# Side-chain swaps in an antibody Fv against a PBP domain-containing protein

The target is a PBP domain-containing protein from a Chitinophagaceae bacterium. The site is a helical stretch, together with neighboring loops and part of a strand.

Target sequence: MKNFLLPILFLLSITVYSQNSELTVIGNKKGVPAQLSTSNLKSIFMGNQPKWSDGSKVIIAMMKFTTDGGKNTCSKLYQKSTTDVTKHWLTVSMKGVIDAPVFFNTAAELQNFVANTAGAIGVFDGTVTASTAKTVLIDGKTSF

Starting Fv: VH: QVQLQESGPGLVKPSQTLSLTCSFSGFLFDDFFMFIGWIRQPSGKGLEWLAYIYAEDYKNYNPSLKSRLTISKDTSKNQVSLKITSVTAADTAVYFCARGLKFYADYWGQGTLVTVSS VL: DIQMTQSTSSLSASVGDRVTITCRASQRIDKNLAWYQQKPGKAVKLLIYYASKLQSGVPSRFSGSGSGTDYTLTISSLQQEDFATYFCQQSYDNPWTFGQGTKLEIK

Predicted starting complex, target first:
């Protein structure tokens, strides 16, 4: 057998390794739309929309930026460093126009909060386990 | 039992660098809106914010002192440090470290006196 | 820098008195104001944040009010342990700044 083929198979295993970073959006049944575009999601998570169309308050749930889910949210959704997203939310919070996000250590805590809080929308890495909240489709997909 | 303890040199000569360390315990420095910062109080005078650092490494400095200040954290040691370069007698003060959430310091250390004198 | 002015540097009062301490900002700060208590030999304590919200563990005799540029701290019935120096702080803009302090003394 040719030793030349073993290095190629090793490189393919690296590409499979990166598939575990997809993000899921979950929303409370009250106020949160069943579908959003990526640009609308980003605008909401920047704090640019204080209320849903039914008048309920937008409440943003995120994973703490010390977690993989939080870091992935900053890079994929915000396209910014954790430091820059922190600065953004401190600036928004100072003005008192919109509430700052609620932060969670685990995806399970985030999902439970969203399920029990009207107008709450959350982003996390992993699969939906909360049966009483809805998955929000992003550009028609269950993850991004 | 949140605790913050300042440590510093006590006496520093003019033109030298003042190094201060805040050692903290009783909490994790991992909350998104949590910061640790430094305030000073010259004898018989008011309080002055110097610098503060958030858990995600976002830093802010008092603009009037910005060229002389460096704040850093070492989370493995539960420490936040402040350096002040080129000190003068005007830098003589009690130096406090404090923890806060968002914009308000909810726990303070007891302070450490630093005197700048030749 | 936003200047914070506490017009009274020292105030004498008796136990049981209602005490009001004022703080004025050089511009609007939209309730981004805190009140702190400083006692000799003790750590500084946060009393009030966002102008009127009582910090956990602080007695209900303390209250804060105000908007725009004018803010007040009220102690509804002064207790022996309330003799201290009180500072306001704005957090609207960098640098965060304090008032000069109001020392509350026994009459």

Residues are numbered sequentially along each chain, not by an antibody scheme. All structures and binding outcomes here are computed, and none comes from an assay. Each variant is compared with the parent sequence, meaning the best design up to that point.

## VL N32L

VL N32, in CDR-L1, only grazes target M94. What happens when it becomes leucine?

Prediction: The modelled interface is about as good as before, and the parent sequence stays. Leucine rests against target M94, but this nonpolar contact seems to add little.

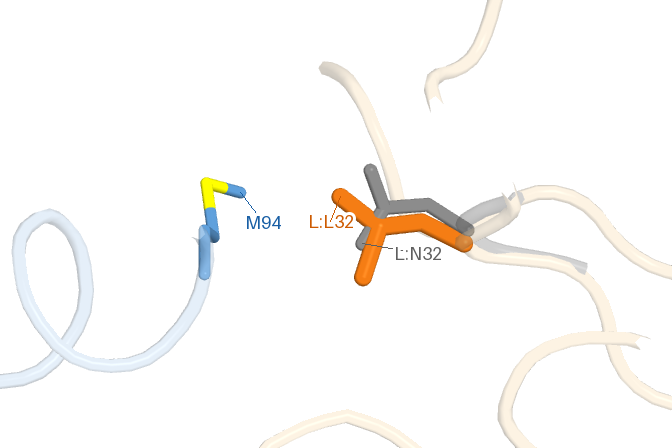
VL N32L beside target M94, with the old binder overlaid on the new pose, the old side chain gray, the new one orange and the target residue blue. Throughout, dashed lines are the polar contacts of just the one model drawn; some don't hold up in repeat predictions, and the text doesn't count them.

## VL N32W

How does tryptophan fare in place of the same VL N32, with its marginal contact to target M94?

Prediction: The calculation has no clear preference, so asparagine remains. Tryptophan also lies against target M94, suggesting that extra hydrophobic bulk earns little here.

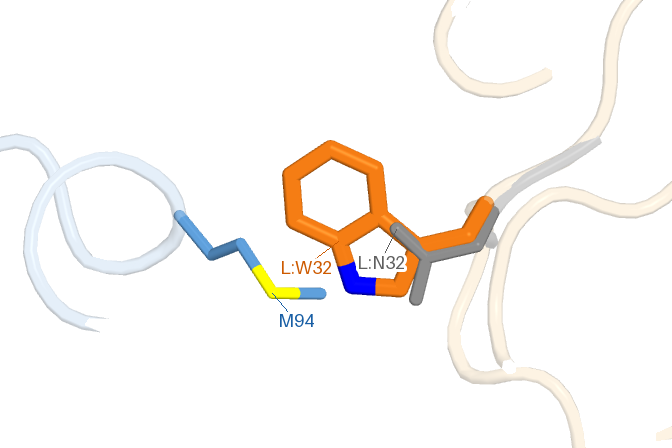
VL N32W beside target M94, with the old binder overlaid on the new pose.

## VH Y58D

VH Y58, in CDR-H2, lies along target helix residues T83, T86, K87 and L90. What does aspartate do here?

Prediction: The swap is strongly disfavored by the calculation and is dropped. No reliable pose emerges. A short, charged side chain probably cannot cover the helix as the aromatic ring does.

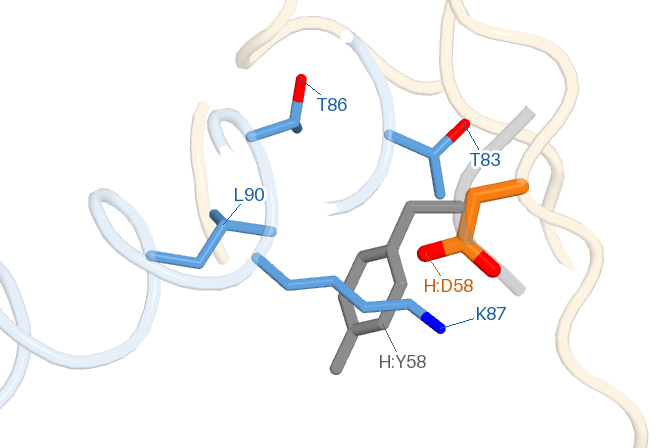
VH Y58D with target T83, T86, K87 and L90.

## VH D57Q

VH D57, also in CDR-H2, has no consistent contact with the target. What follows from a swap to glutamine?

Prediction: Predicted affinity is lower, so aspartate stays. The variant's placement is uncertain, and contacts do not explain the loss. Aspartate may help shape the turn in this loop.

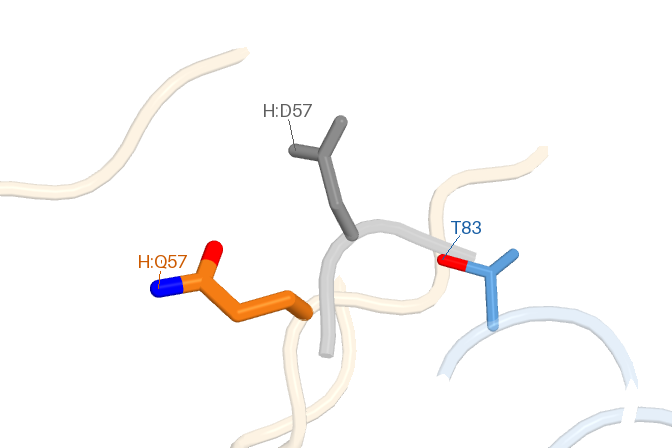
VH D57Q near target T83.

## VH F32R

VH F32, in CDR-H1, sits against target F65, T86, W89 and F103. How does arginine compare?

Prediction: The modelled interface deteriorates sharply, and the parent sequence is retained. The model settles on no dependable binding geometry, plausibly because burying a charge in this largely aromatic patch is costly.

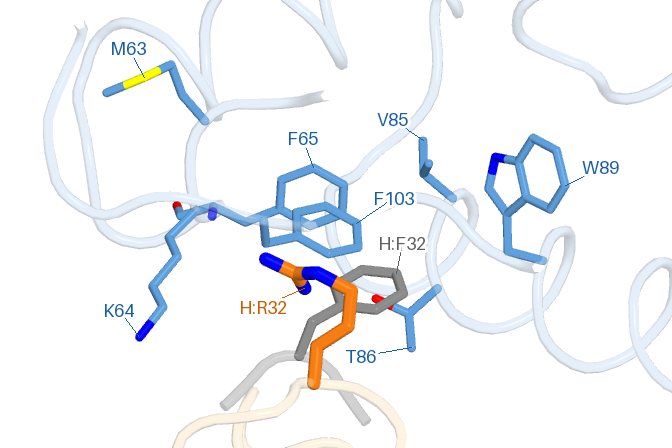
VH F32R with nearby target residues, including F65, T86, W89 and F103.

## VH D31E

VH D31, in CDR-H1, makes no lasting target contact. What is the effect of glutamate, one methylene longer?

Prediction: Predicted affinity is higher, and this variant becomes the parent sequence. VH E31 has no regular partner either, although VL Y92 now meets target M94. The benefit may be indirect, since local contacts do not account for it.

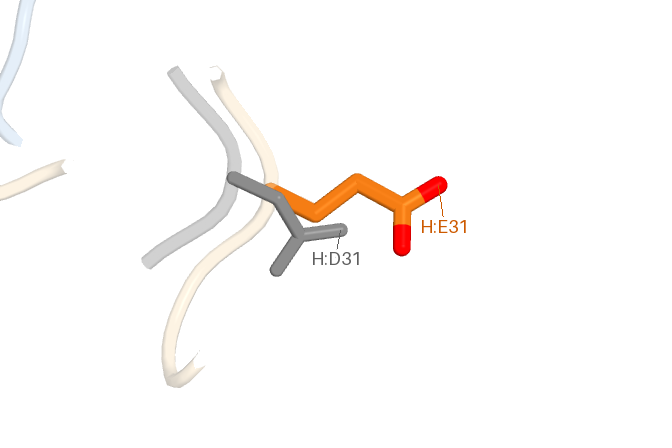
VH D31E, with no target residue near enough to be drawn.

## VH K102G

VH K102, in CDR-H3, just brushes target L90 and S93. What if glycine takes its place?

Prediction: Predicted affinity is much lower, and lysine is kept. The complex cannot be modelled with confidence. Such light contacts hardly explain so large a loss, but glycine may make the loop too flexible.

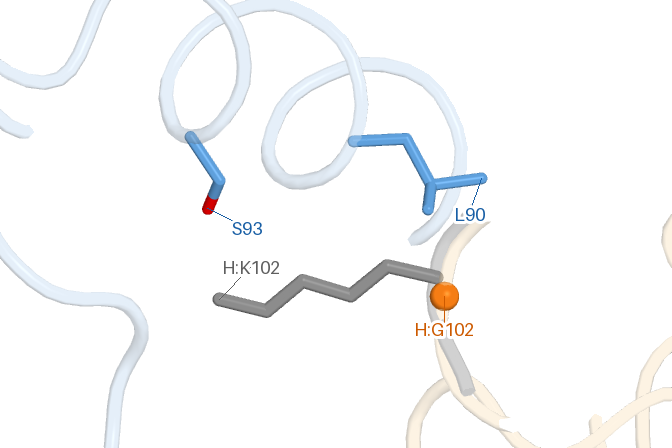
VH K102G with target L90 and S93.

## VH Y58R

In CDR-H2, VH Y58 still covers target T83, T86, K87 and L90. How does a long, positively charged arginine perform there?

Prediction: The modelled interface deteriorates badly, so tyrosine remains. No trustworthy pose is found. With both charges faring poorly, the likely problem is the missing ring.

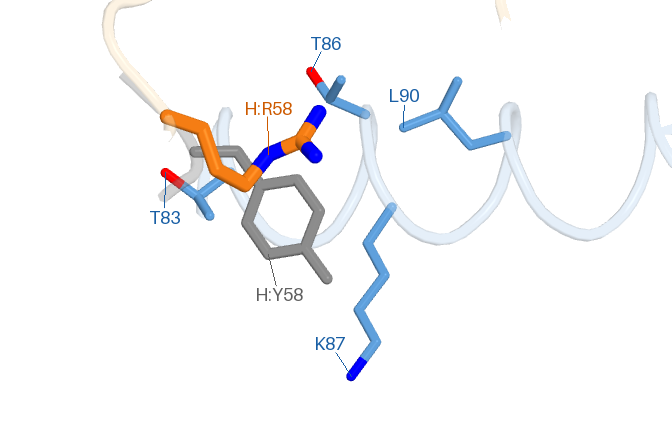
VH Y58R with target T83, T86, K87 and L90.

## VH Y58N

What about neutral asparagine in place of VH Y58, against the same target T83, T86, K87 and L90?

Prediction: This swap is heavily disfavored by the calculation and is set aside. The pose is again unresolved. Avoiding a charge is not enough, which suggests that the helix needs tyrosine's broad, flat surface.

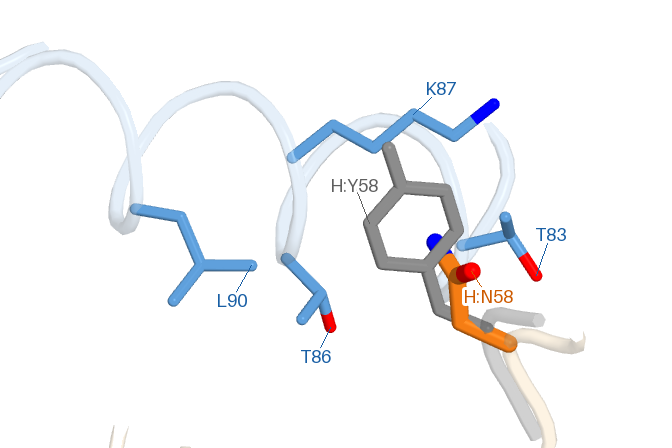
VH Y58N with target T83, T86, K87 and L90.

## VH F32P

In the current parent sequence, VH F32 of CDR-H1 touches target F65, T86 and F103. What does proline do in its place?

Prediction: The modelled interface improves greatly, and the swap is carried forward. VH P32 contacts target K64 and F103, while VH F33 gains contact with target F103 and VH K102 settles against target L90. Proline is compact and nonpolar and restricts the backbone, so it may hold the loop in a better-fitting shape.

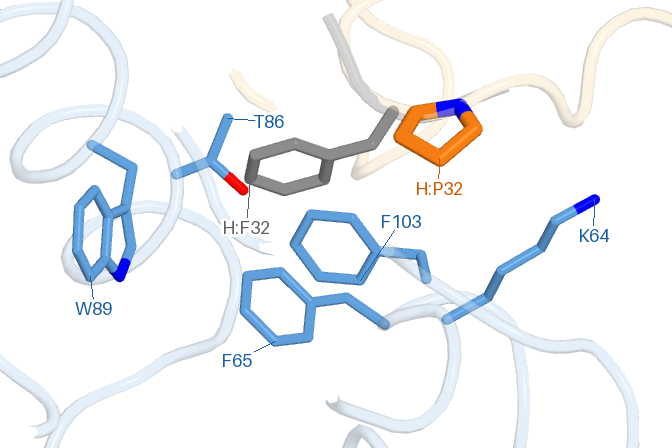
VH F32P with target K64, F65, T86, W89 and F103.

## VH F33L

Next in CDR-H1, VH F33 now rests on target T86, W89, L90 and F103. How does leucine compare?

Prediction: The swap is favored by the calculation and enters the parent sequence. Leucine keeps the contacts with target T86, W89 and L90. VH D30 now touches target K64, VH E31 forms a salt bridge to that lysine, and VH P32 trades it for target F65. VH E56 and VH Y58 lose their packing against target T86 and T83, respectively. The smaller side chain probably lets the loop reseat, bringing its acidic residues to the lysine.

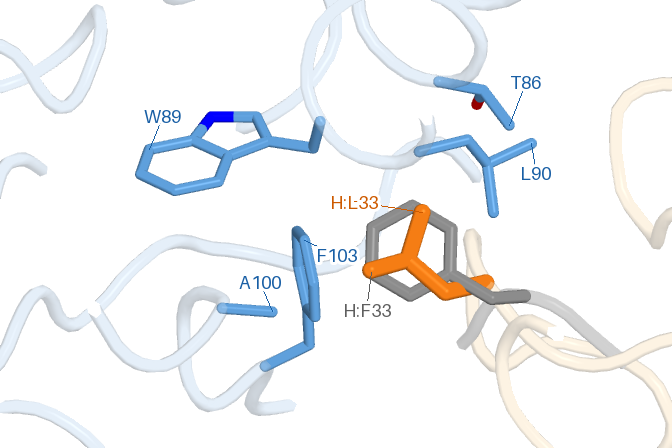
VH F33L with target T86, W89, L90, A100 and F103.

## VH L33I

VH L33 fits against target T86, W89 and L90. What happens with its isomer, isoleucine?

Prediction: Predicted affinity is lower, so leucine stays. Isoleucine touches target L90 and A100 but misses T86 and W89, and VH F103 loses contact with target S93. Branching closer to the backbone apparently suits this surface less well.

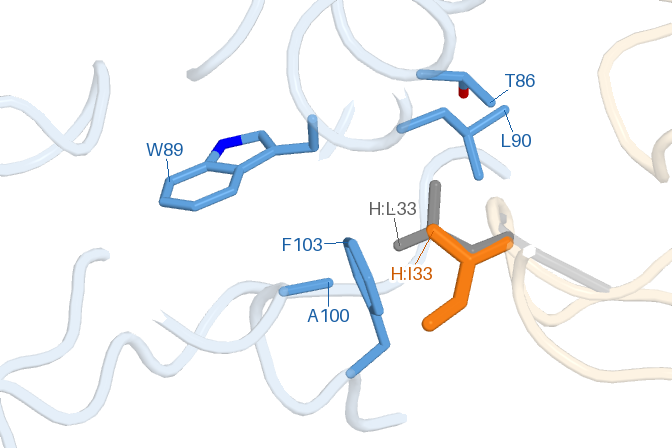
VH L33I with target T86, W89, L90, A100 and F103.

## VL Y50N

VL Y50, in CDR-L2, hydrogen-bonds to the backbone of target K95 and leans on target G96. What comes of a swap to asparagine?

Prediction: Predicted affinity is essentially unchanged, and the parent sequence stands. Asparagine makes no persistent target contact, so the tyrosine's interactions probably contribute little overall.

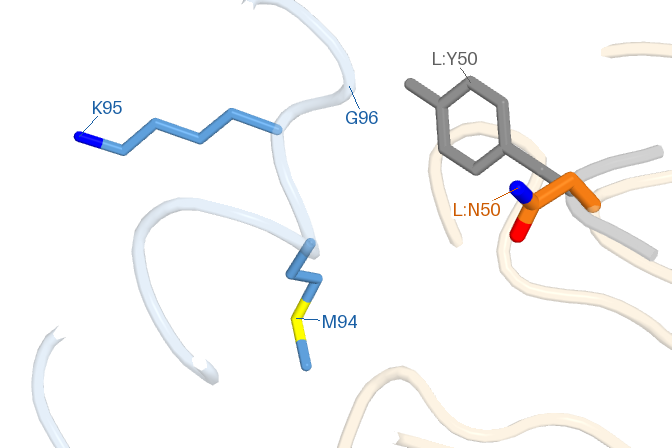
VL Y50N with target M94, K95 and G96.

## VH Y54R

VH Y54, in CDR-H2, lies against target L90. How does arginine fare here?

Prediction: The modelled interface deteriorates severely, and tyrosine is retained. Arginine still reaches target L90, but VH Y58 no longer does, and VH E56 loses a backbone hydrogen bond with target T83. The flexible, charged side chain seems to disturb how its neighbors meet the helix.

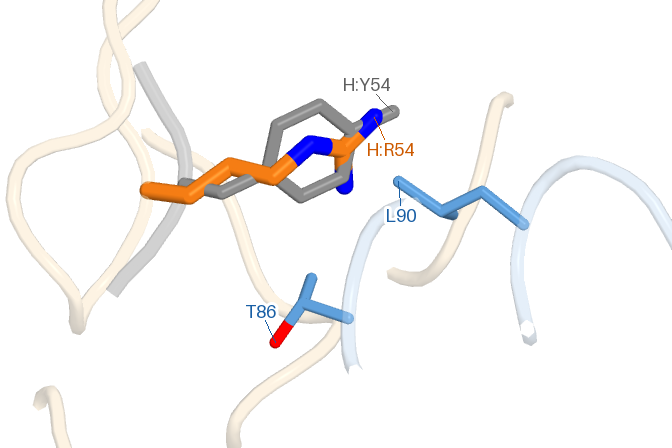
VH Y54R with target T86 and L90.

## VH K102E

VH K102, in CDR-H3, now rests against target L90. What does reversing its charge with glutamate do?

Prediction: The swap is neither favored nor disfavored by the calculation and is not adopted. A hydrogen bond to target S93 replaces the contact with target L90, perhaps an even trade.

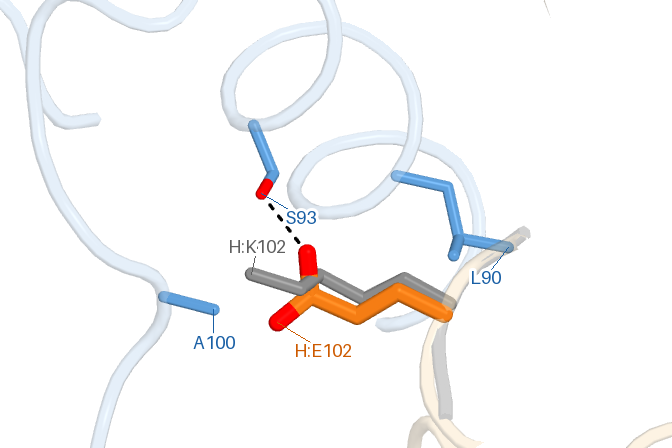
VH K102E with target L90, S93 and A100.

## VH K102R

What if VH K102, in contact with target L90, becomes arginine and keeps its positive charge?

Prediction: Predicted affinity holds roughly level, and lysine stays. Arginine touches target L90 too. Taken with the glycine and glutamate variants, this suggests that having a side chain matters more here than the sign of its charge.

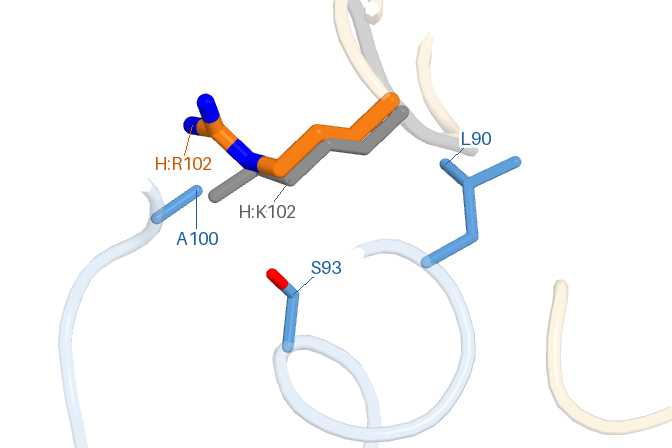
VH K102R with target L90, S93 and A100.

## The resulting design

The best design in the series carries VH D31E/F32P/F33L, with VL unchanged. Its predicted affinity is far higher than that of the starting Fv, and its interface is modelled with confidence.

Final Fv: VH: QVQLQESGPGLVKPSQTLSLTCSFSGFLFDEPLMFIGWIRQPSGKGLEWLAYIYAEDYKNYNPSLKSRLTISKDTSKNQVSLKITSVTAADTAVYFCARGLKFYADYWGQGTLVTVSS VL: DIQMTQSTSSLSASVGDRVTITCRASQRIDKNLAWYQQKPGKAVKLLIYYASKLQSGVPSRFSGSGSGTDYTLTISSLQQEDFATYFCQQSYDNPWTFGQGTKLEIK

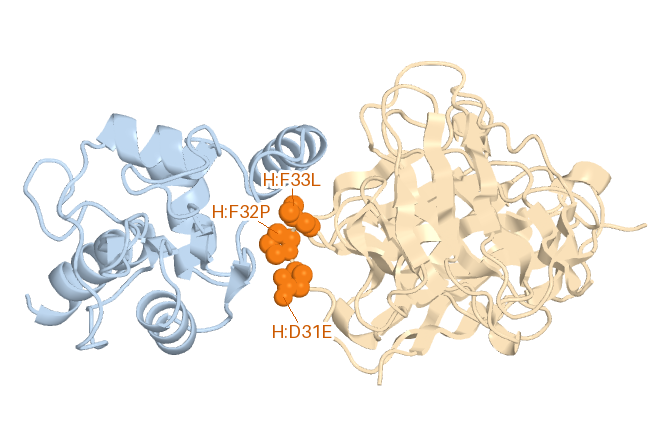
The whole final complex, with the target pale blue, the binder pale orange and the VH D31E/F32P/F33L side chains as orange spheres.

## What does this target want from a binder?

The predictions favor an interface carried mainly by VH and centered on target L90, which VH L33, Y54, Y58, K102 and F103 all touch. In CDR-H1, they favor proline at VH 32 against target F65 and F103, and leucine at VH 33 against target T86, W89 and L90. Acidic VH D30 and E31 both form salt bridges with target K64 in the final model. Phenylalanine does less well at VH 32 and 33, as does isoleucine at VH 33, and arginine at VH 32 is strongly disfavored.

In CDR-H2, the calculation favors keeping the tyrosines at VH 54 and 58, where every charged or small polar replacement tried is very costly. VH E56 adds hydrogen bonds to target T82 and T83, though no swap tests it, and aspartate is preferred to glutamine at VH 57. In CDR-H3, VH 102 accepts lysine, arginine or glutamate, but glycine is best avoided.

VL N32 and Y50 hydrogen-bond to the target backbone at M94 and K95, yet the swaps tried there leave predicted affinity about the same. Their contacts appear to matter less than the fit and shape of the VH loops.